# Building a minibinder along a beetle protein's strand

A cysteine sits near the end of a helix in ribokinase-like isoform X1 from the Colorado potato beetle, Leptinotarsa decemlineata. Beside it runs a largely hydrophobic strand, and together they form part of the site for our 90-residue minibinder.

Target sequence: MSHSEIVVVGSCMIDFVSYAPRLPNVGETIHGKEFVTNFGGKGANQCVAAAKLGGKTALVARVGDDVWGPKYVHNLNKEQVNTQNIKSTDNTSTGVAQIIVSEKGENQIVIVAGANGKLSVEDVEEAQNSITNAKVLVVQLETSEQVAIRAIQFCRGRR

Starting binder: VVVADLDDDGIVTVTIVDDDGNEFTFVMDLGDDDDDLTVTIVVVPDGDEDGDFDVVVLLPEKKNGKLSVKVYAFSLDELDELEDFIASVR

Predicted starting complex, target first:
Amino acid sequence: MSHSEIVVVGSCMIDFVSYAPRLPNVGETIHGKEFVTNFGGKGANQCVAAAKLGGKTALVARVGDDVWGPKYVHNLNKEQVNTQNIKSTDNTSTGVAQIIVSEKGENQIVIVAGANGKLSVEDVEEAQNSITNAKVLVVQLETSEQVAIRAIQFCRGRR
Amino acid sequence: VVVADLDDDGIVTVTIVDDDGNEFTFVMDLGDDDDDLTVTIVVVPDGDEDGDFDVVVLLPEKKNGKLSVKVYAFSLDELDELEDFIASVR
């Protein structure tokens, strides 16, 4: 009977952040000062932000079957995000962002979608009840067009 | 009625007012980095019976280092048009 007010179809990313005095040149090895991991991704961050303000949120997403997948889901549960519709993805890494940040605040980022690229129409269909009962559906278009359109179709009340 | 307000930090506040005057507000972070300008689609299902629109597409742009957001509105009765629009902005 309980349903979320905001349902997000989007991404889960682990940010691997290296702080360095400057960005390295091509082919260069430099020493960094600090390494930090963060739970990122625009979809998941939307859910966490809304939950911190007291909103009931759910995320429809995929994580990898690597060590980060379960850690990501655990973190979302701690943040009071509904994770019923987050699936682990076989033989696939959780999405990652490799980030280098200089002392001046410059950055370089490499993003590998990983499990986020496997989010499917079937995953959205399995989340139908959550989507149709939400007050607001948010779709991050970093998902496939087909996934986005399918989720929006449920809001039309086809039945 | 949908109102989107973008601040200097790339935070968008979206306010949705239904035909009964009920307000729903949520906050989105569109851009804490330069190359992650993701299109966001917001759908308010309860508004499609009486409303002029039910779907808002937020399209972030960076022009001359300045972040802005374009807002496009669709009805859930216009899904074919929405689908074409989504394909064009990917």

Every structure and binding outcome here is a model's prediction, and none is an experimental finding.

The binder's fourth strand and the loop before it pair backbone to backbone with target L137, V139 and L141. Its third strand reaches target I6 and Q46, while its helix lies against the target helix running from E145 to C155. Each round makes one or more swaps in the reference, the best binder so far.

## The chain end and the third strand

Does R90V weaken or strengthen predicted binding? Neither; it holds about steady, and the reference stays. At the binder's tip, valine rests against target L141 just as arginine does, suggesting that this contact needs no charge. Salt bridges appear from binder D46 and D77 to target R158 and R159, without a net benefit.

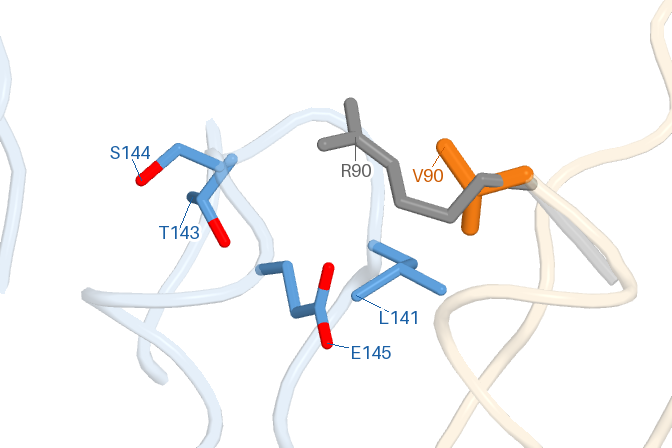
R90V near target L141 and E145, with the old side chain gray, the new one orange and target residues blue. Each close-up shows one of several predicted models, with close polar atoms joined by dashes; some don't hold up in repeat predictions, and the text doesn't count them.

Do F24W, M28Q, D48E and L82F undermine what the reference does well? Yes, predicted binding falls. On the third strand, W24 keeps target V136 but loses I6, and Q28 trades contact with target Q46 for a hydrogen bond to Q140. F82 still meets target I152, and loop position 48 stays clear. Lost nonpolar contact may outweigh the new bond.

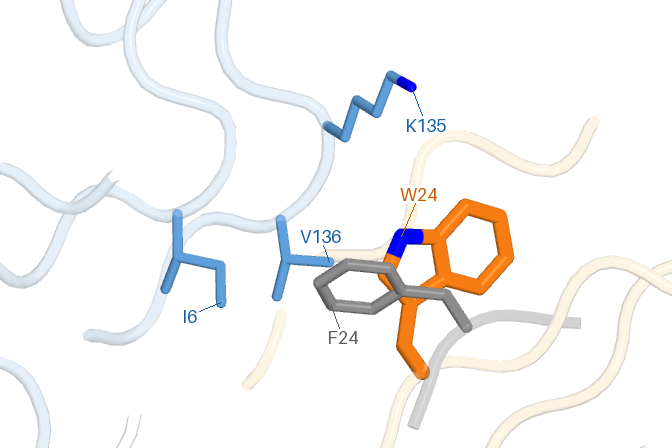
F24W beside target I6, K135 and V136.

Would you keep the M28I variant or drop it? Keep it; predicted binding improves, making it the reference. Isoleucine leans on target Q46 as methionine does, while binder F24 gains target E5 and F26 gains I6. Beta-branched residues suit strands, so isoleucine may steady the third strand and seat those rings better.

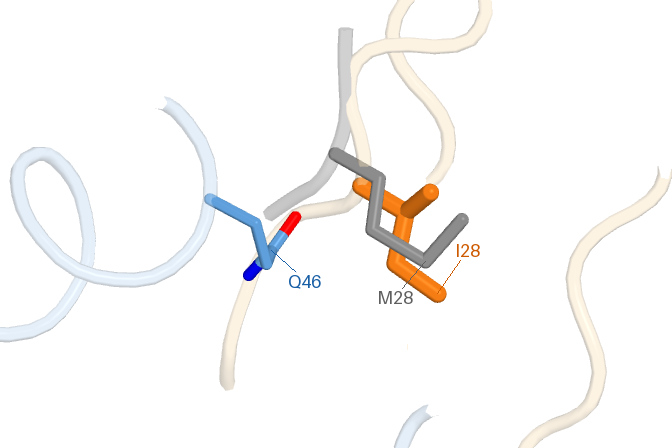
M28I next to target Q46.

## The paired strand and its surroundings

What is the expected effect of D29L, L30Y, D35I and V43F? Much weaker binding, with no reliable placement of the binder. In the reference, fourth-strand V43 nestles among target L137, I152 and C155, where phenylalanine may be too large. Binder L30's backbone bonds to target K42, while D29 and D35 contribute little contact. No swap can be blamed alone.

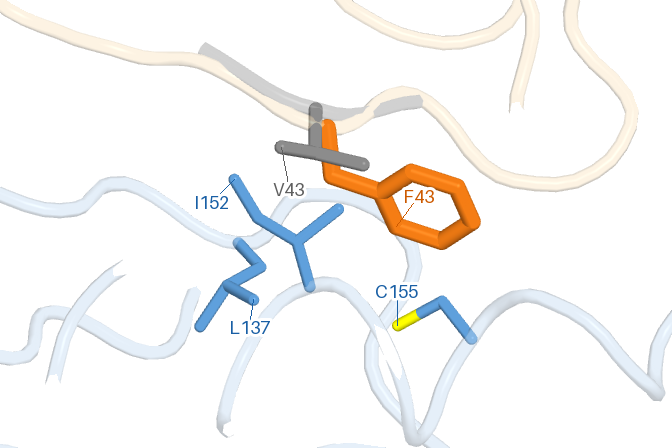
V43F with target L137, I152 and C155.

Do T38H, T40Y, I41L and L79Q represent an improvement? No, a large predicted regression. In and just before the paired strand, H38 loses contact with target Q140, and Y40 touches Q140 without threonine's hydrogen bond. L41 keeps its backbone pairing but loses target I152. On the helix, Q79 only grazes target Q153 and R156. Side-chain fit seems to matter even when pairing survives.

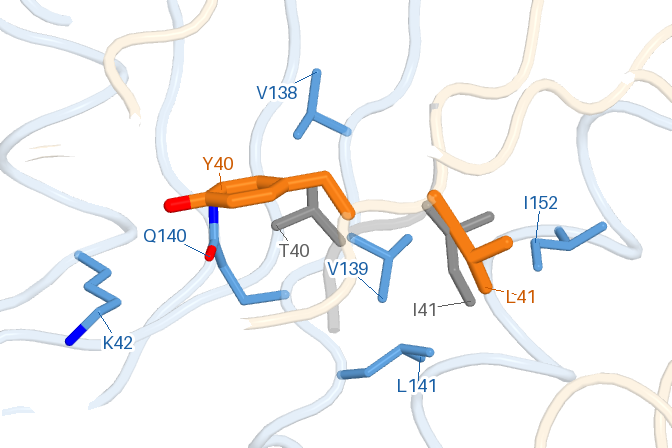
I41L and T40Y near target V139, Q140, L141 and I152.

Do D36E, V42L, L82K and I86R weaken or strengthen predicted binding? They weaken it sharply, leaving no dependable pose. The helix swaps put positive charges where L82 covers target I152 and I86 covers L141, plausibly a poor trade. The loop swap keeps a negative charge where D36 neighbours target E142, and strand residue V42 has little target contact to lose.

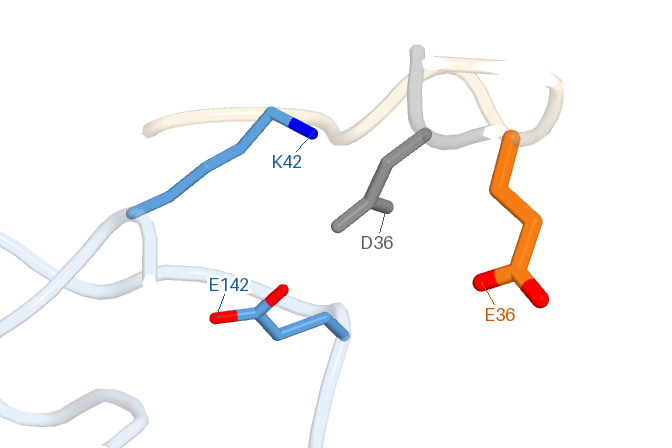
D36E near target K42 and E142.

Do F24L, F26H, G31I and L82A undermine the reference? Yes, modelled binding declines. L24 and H26 still reach target I6, but both let go of V136, and H26 also loses V138. A82 no longer reaches target I152, and loop residue I31 finds no lasting partner. Smaller or more polar side chains probably cover these hydrophobic surfaces less well.

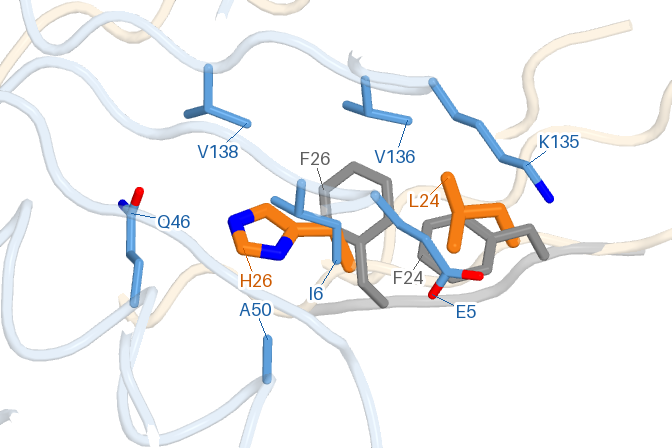
F26H and F24L near target I6, K135, V136 and V138.

## The loops and the helix face

Would you keep or drop P45E, G47W, L76I and R90Y? Drop them; predicted binding suffers. Y90 hydrogen-bonds to the target backbone from T143 to E145, where the reference arginine makes little contact, and E45 pairs with target K135. But loop positions 45 and 76 both lose target C155, and W47 stays off the target. Uncovering the cysteine may cost more than the bonds repay.

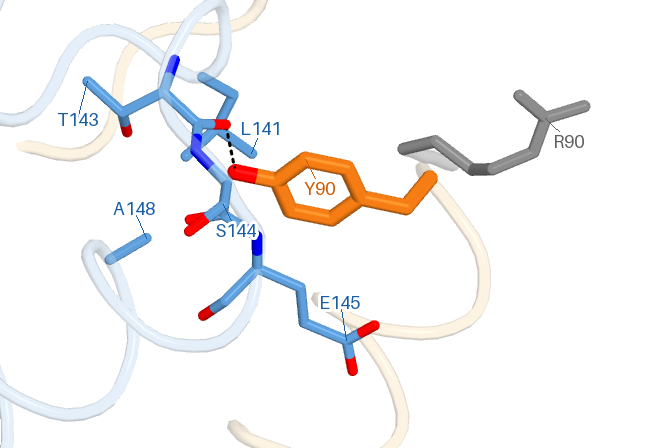
R90Y beside target L141, T143, S144 and E145.

What should we expect from G47D? Essentially no effect on binding, so the reference stands. Neither glycine nor aspartate at this loop position holds onto the target, which may explain the tolerance. Neighbouring binder D46 gains a backbone bond to target C155, with no clear payoff.

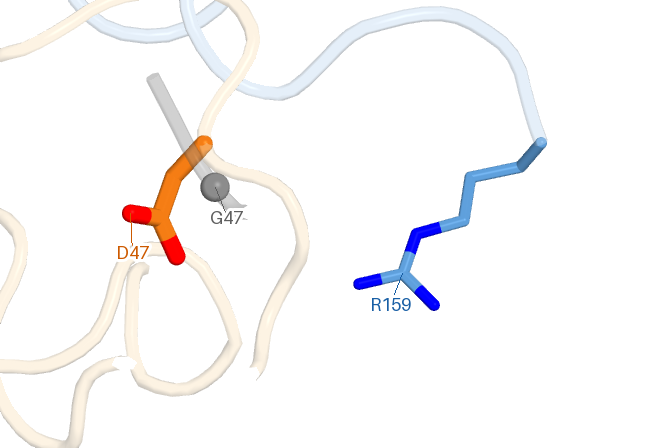
G47D with target R159.

Are D33E, V43A, L76A and I86E an improvement? No, predicted binding is far worse, and the pose becomes uncertain. The alanines shorten side chains that meet target C155, and glutamate replaces an isoleucine lying against target L141 and acidic E145. Lost packing and charge repulsion are both plausible causes. Loop residue D33 only brushes the target to begin with.

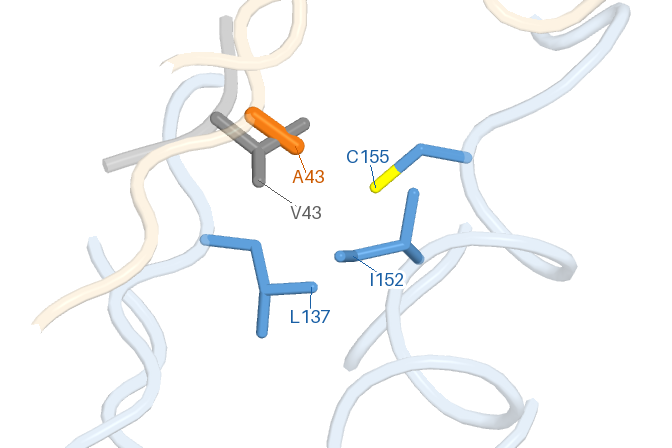
V43A with target L137, I152 and C155.

Do T25K, V27L, E83Q and V89I weaken or strengthen predicted binding? They strengthen it, and all carry forward into the new reference. On the third strand, L27 gives up a backbone bond to target Q46 and reaches L53, while K25 stays clear. On the helix, I89 picks up target L141, and Q83 keeps I149 while hydrogen-bonding to E145. Binder T40 switches its hydrogen bond from target Q140 to Q46. Added hydrophobic contact and a neutral amide beside an acid could both help, but the credit cannot be divided.

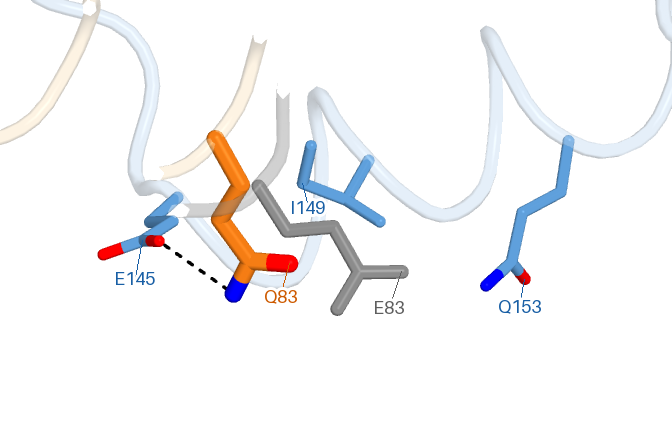
E83Q near target E145, I149 and Q153.

Do I16L, V39I, L76V and R90K undermine the reference? Yes, severely, in the prediction. I39 preserves the pairing with target L141, but second-strand L16 slips back from target V136, and V76 loses C155 and R156. K90 drops the bonds that arginine now makes to the backbone of target L141 and T143. Similar chemistry apparently does not guarantee the same reach.

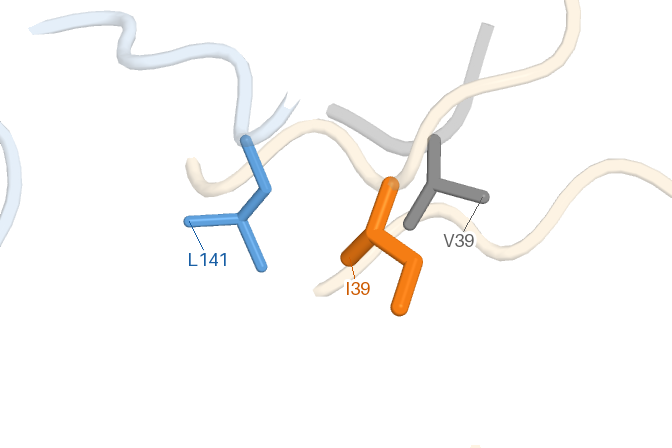
V39I against target L141.

## The two strands across the site

Would you keep or drop K25Q, V42A, V43Q and L79V? Drop them; predicted binding suffers badly. Q43 loses both the backbone pairing with target L137 and the contacts with I152 and C155, as might happen when a polar group faces a greasy pocket. V79 moves from target Q153 to R156. Positions 25 and 42 have little or no contact either way.

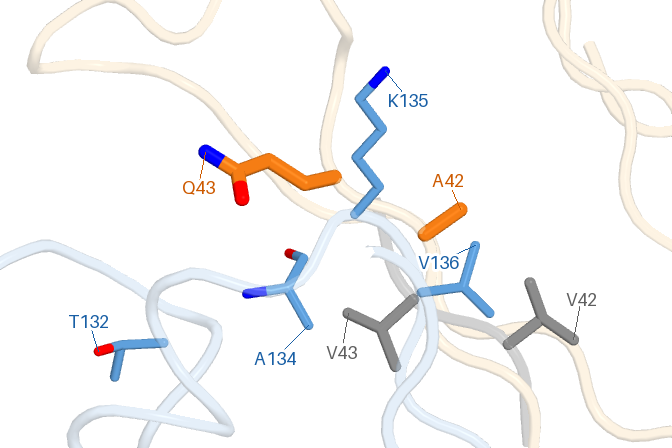
V43Q and V42A near target A134, K135 and V136, with the old binder overlaid on the new pose.

What is the expected effect of F24Y, I28H, T40Y and I41Y? Greatly diminished binding, with no trustworthy pose. In the reference, F24 meets target I6, both I28 and T40 engage target Q46, and I41 pairs with V139. Bulky rings at 28, 40 and 41 may crowd this seam, though none is tested alone.

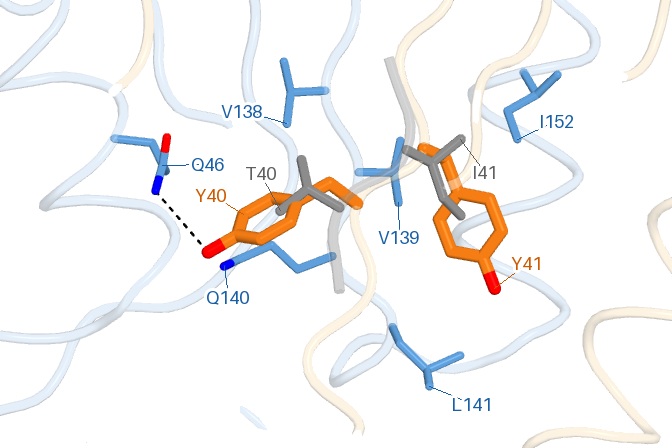
I41Y and T40Y near target Q46, V139 and Q140.

Do F24H, L37N, V42A and Q83E improve on the reference? No, they bring a steep predicted regression and a shifted pose. H24 leaves target E5, I6 and K135, and E83 replaces the hydrogen bond to target E145 with a likely repulsion between acids. Positions 37 and 42 remain marginal, while binder F26 loses target I6 and V138.

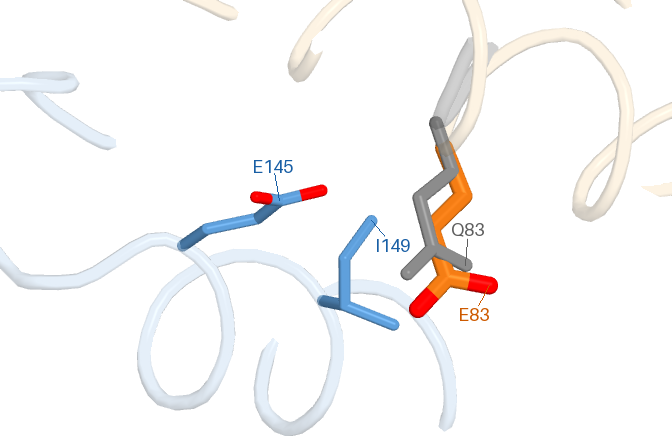
Q83E beside target E145 and I149.

Does D46E weaken or strengthen predicted binding? It weakens it. The binder loop loses its backbone bond to target C155, and P45 loses target V136. The charge is unchanged, so the shorter aspartate may better support the loop's shape. The contacts alone do not settle why.

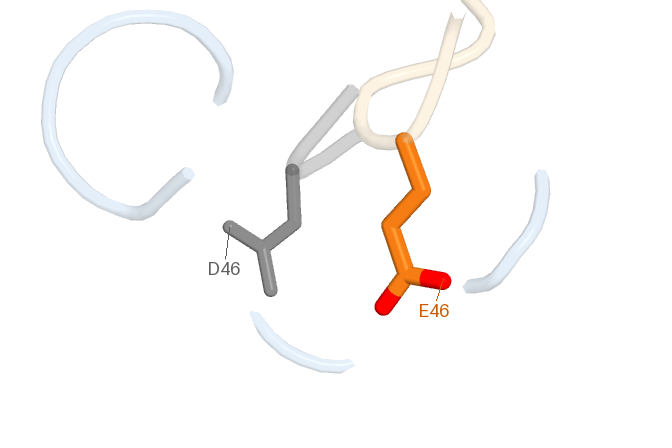
D46E, with the old binder overlaid on the new pose and no target residue close enough to draw.

Does I28E undermine the reference? Yes, predicted binding drops a long way. Glutamate forms a salt bridge with target K42 but gives up Q46. Binder D29 also loses its bond to target Q46, and F26 loses I6 and V136. The salt bridge seems poor compensation for unsettling the third strand.

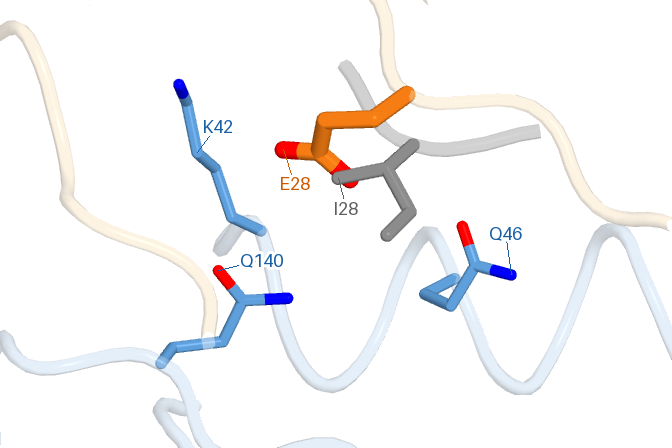
I28E near target K42, Q46 and Q140, with the old binder overlaid on the new pose.

Would you keep or drop F26Y? Drop it; modelled binding worsens. Tyrosine retains target V136 but loses I6 and V138, and binder F24 also leaves I6. The added hydroxyl probably fits poorly in this nonpolar patch.

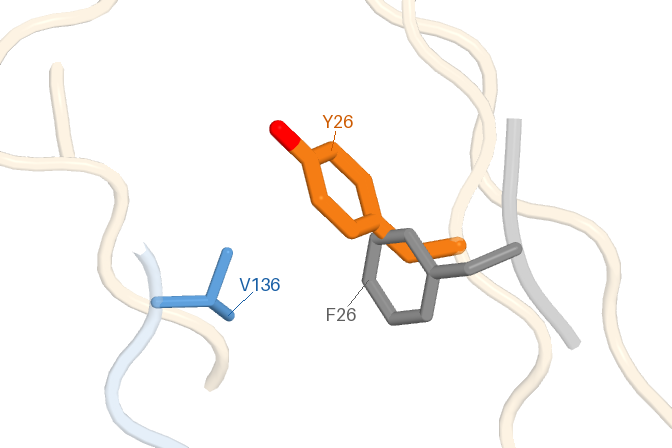
F26Y against target V136, with the old binder overlaid on the new pose.

## What this target wants

The best design comes from round 11 and carries T25K, V27L, M28I, E83Q and V89I. It is predicted to bind far better than the start, with a confidently modelled interface.

Final binder: VVVADLDDDGIVTVTIVDDDGNEFKFLIDLGDDDDDLTVTIVVVPDGDEDGDFDVVVLLPEKKNGKLSVKVYAFSLDELDELQDFIASIR

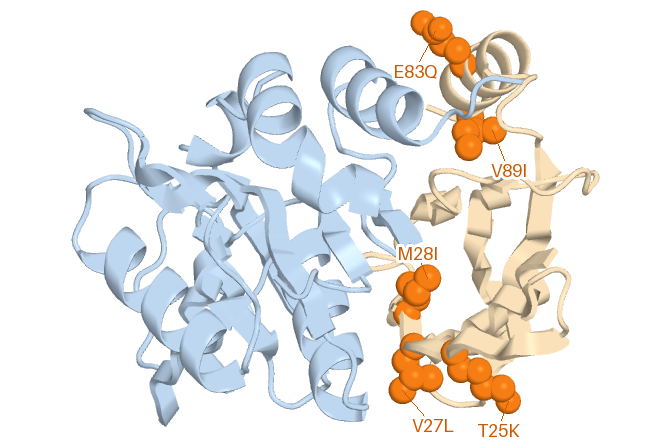
The final complex, target pale blue and binder pale orange, with side chains that differ from the start as orange spheres.

The predictions favor backbone pairing from binder V39, I41 and V43 to target L137 through L141, with compact side chains along that edge. Valine at 43 suits the pocket of target L137, I152 and C155, and binder P45, L76 and L82 supply nonpolar cover around it. These preferences come from combined swaps and remain tentative.

Single swaps give firmer support for phenylalanine at binder 26 against target I6, V136 and V138, isoleucine at 28 beside target Q46, and aspartate at 46 near target C155. As a group, leucine at 27, neutral glutamine at 83 and isoleucine at 89 are also favored, facing target L53, E145 and L141 respectively.

The predictions argue against polar or charged replacements on the hydrophobic patches, acids facing target E145, bulky rings along the paired strand, and trading existing packing for a new salt bridge or hydrogen bond.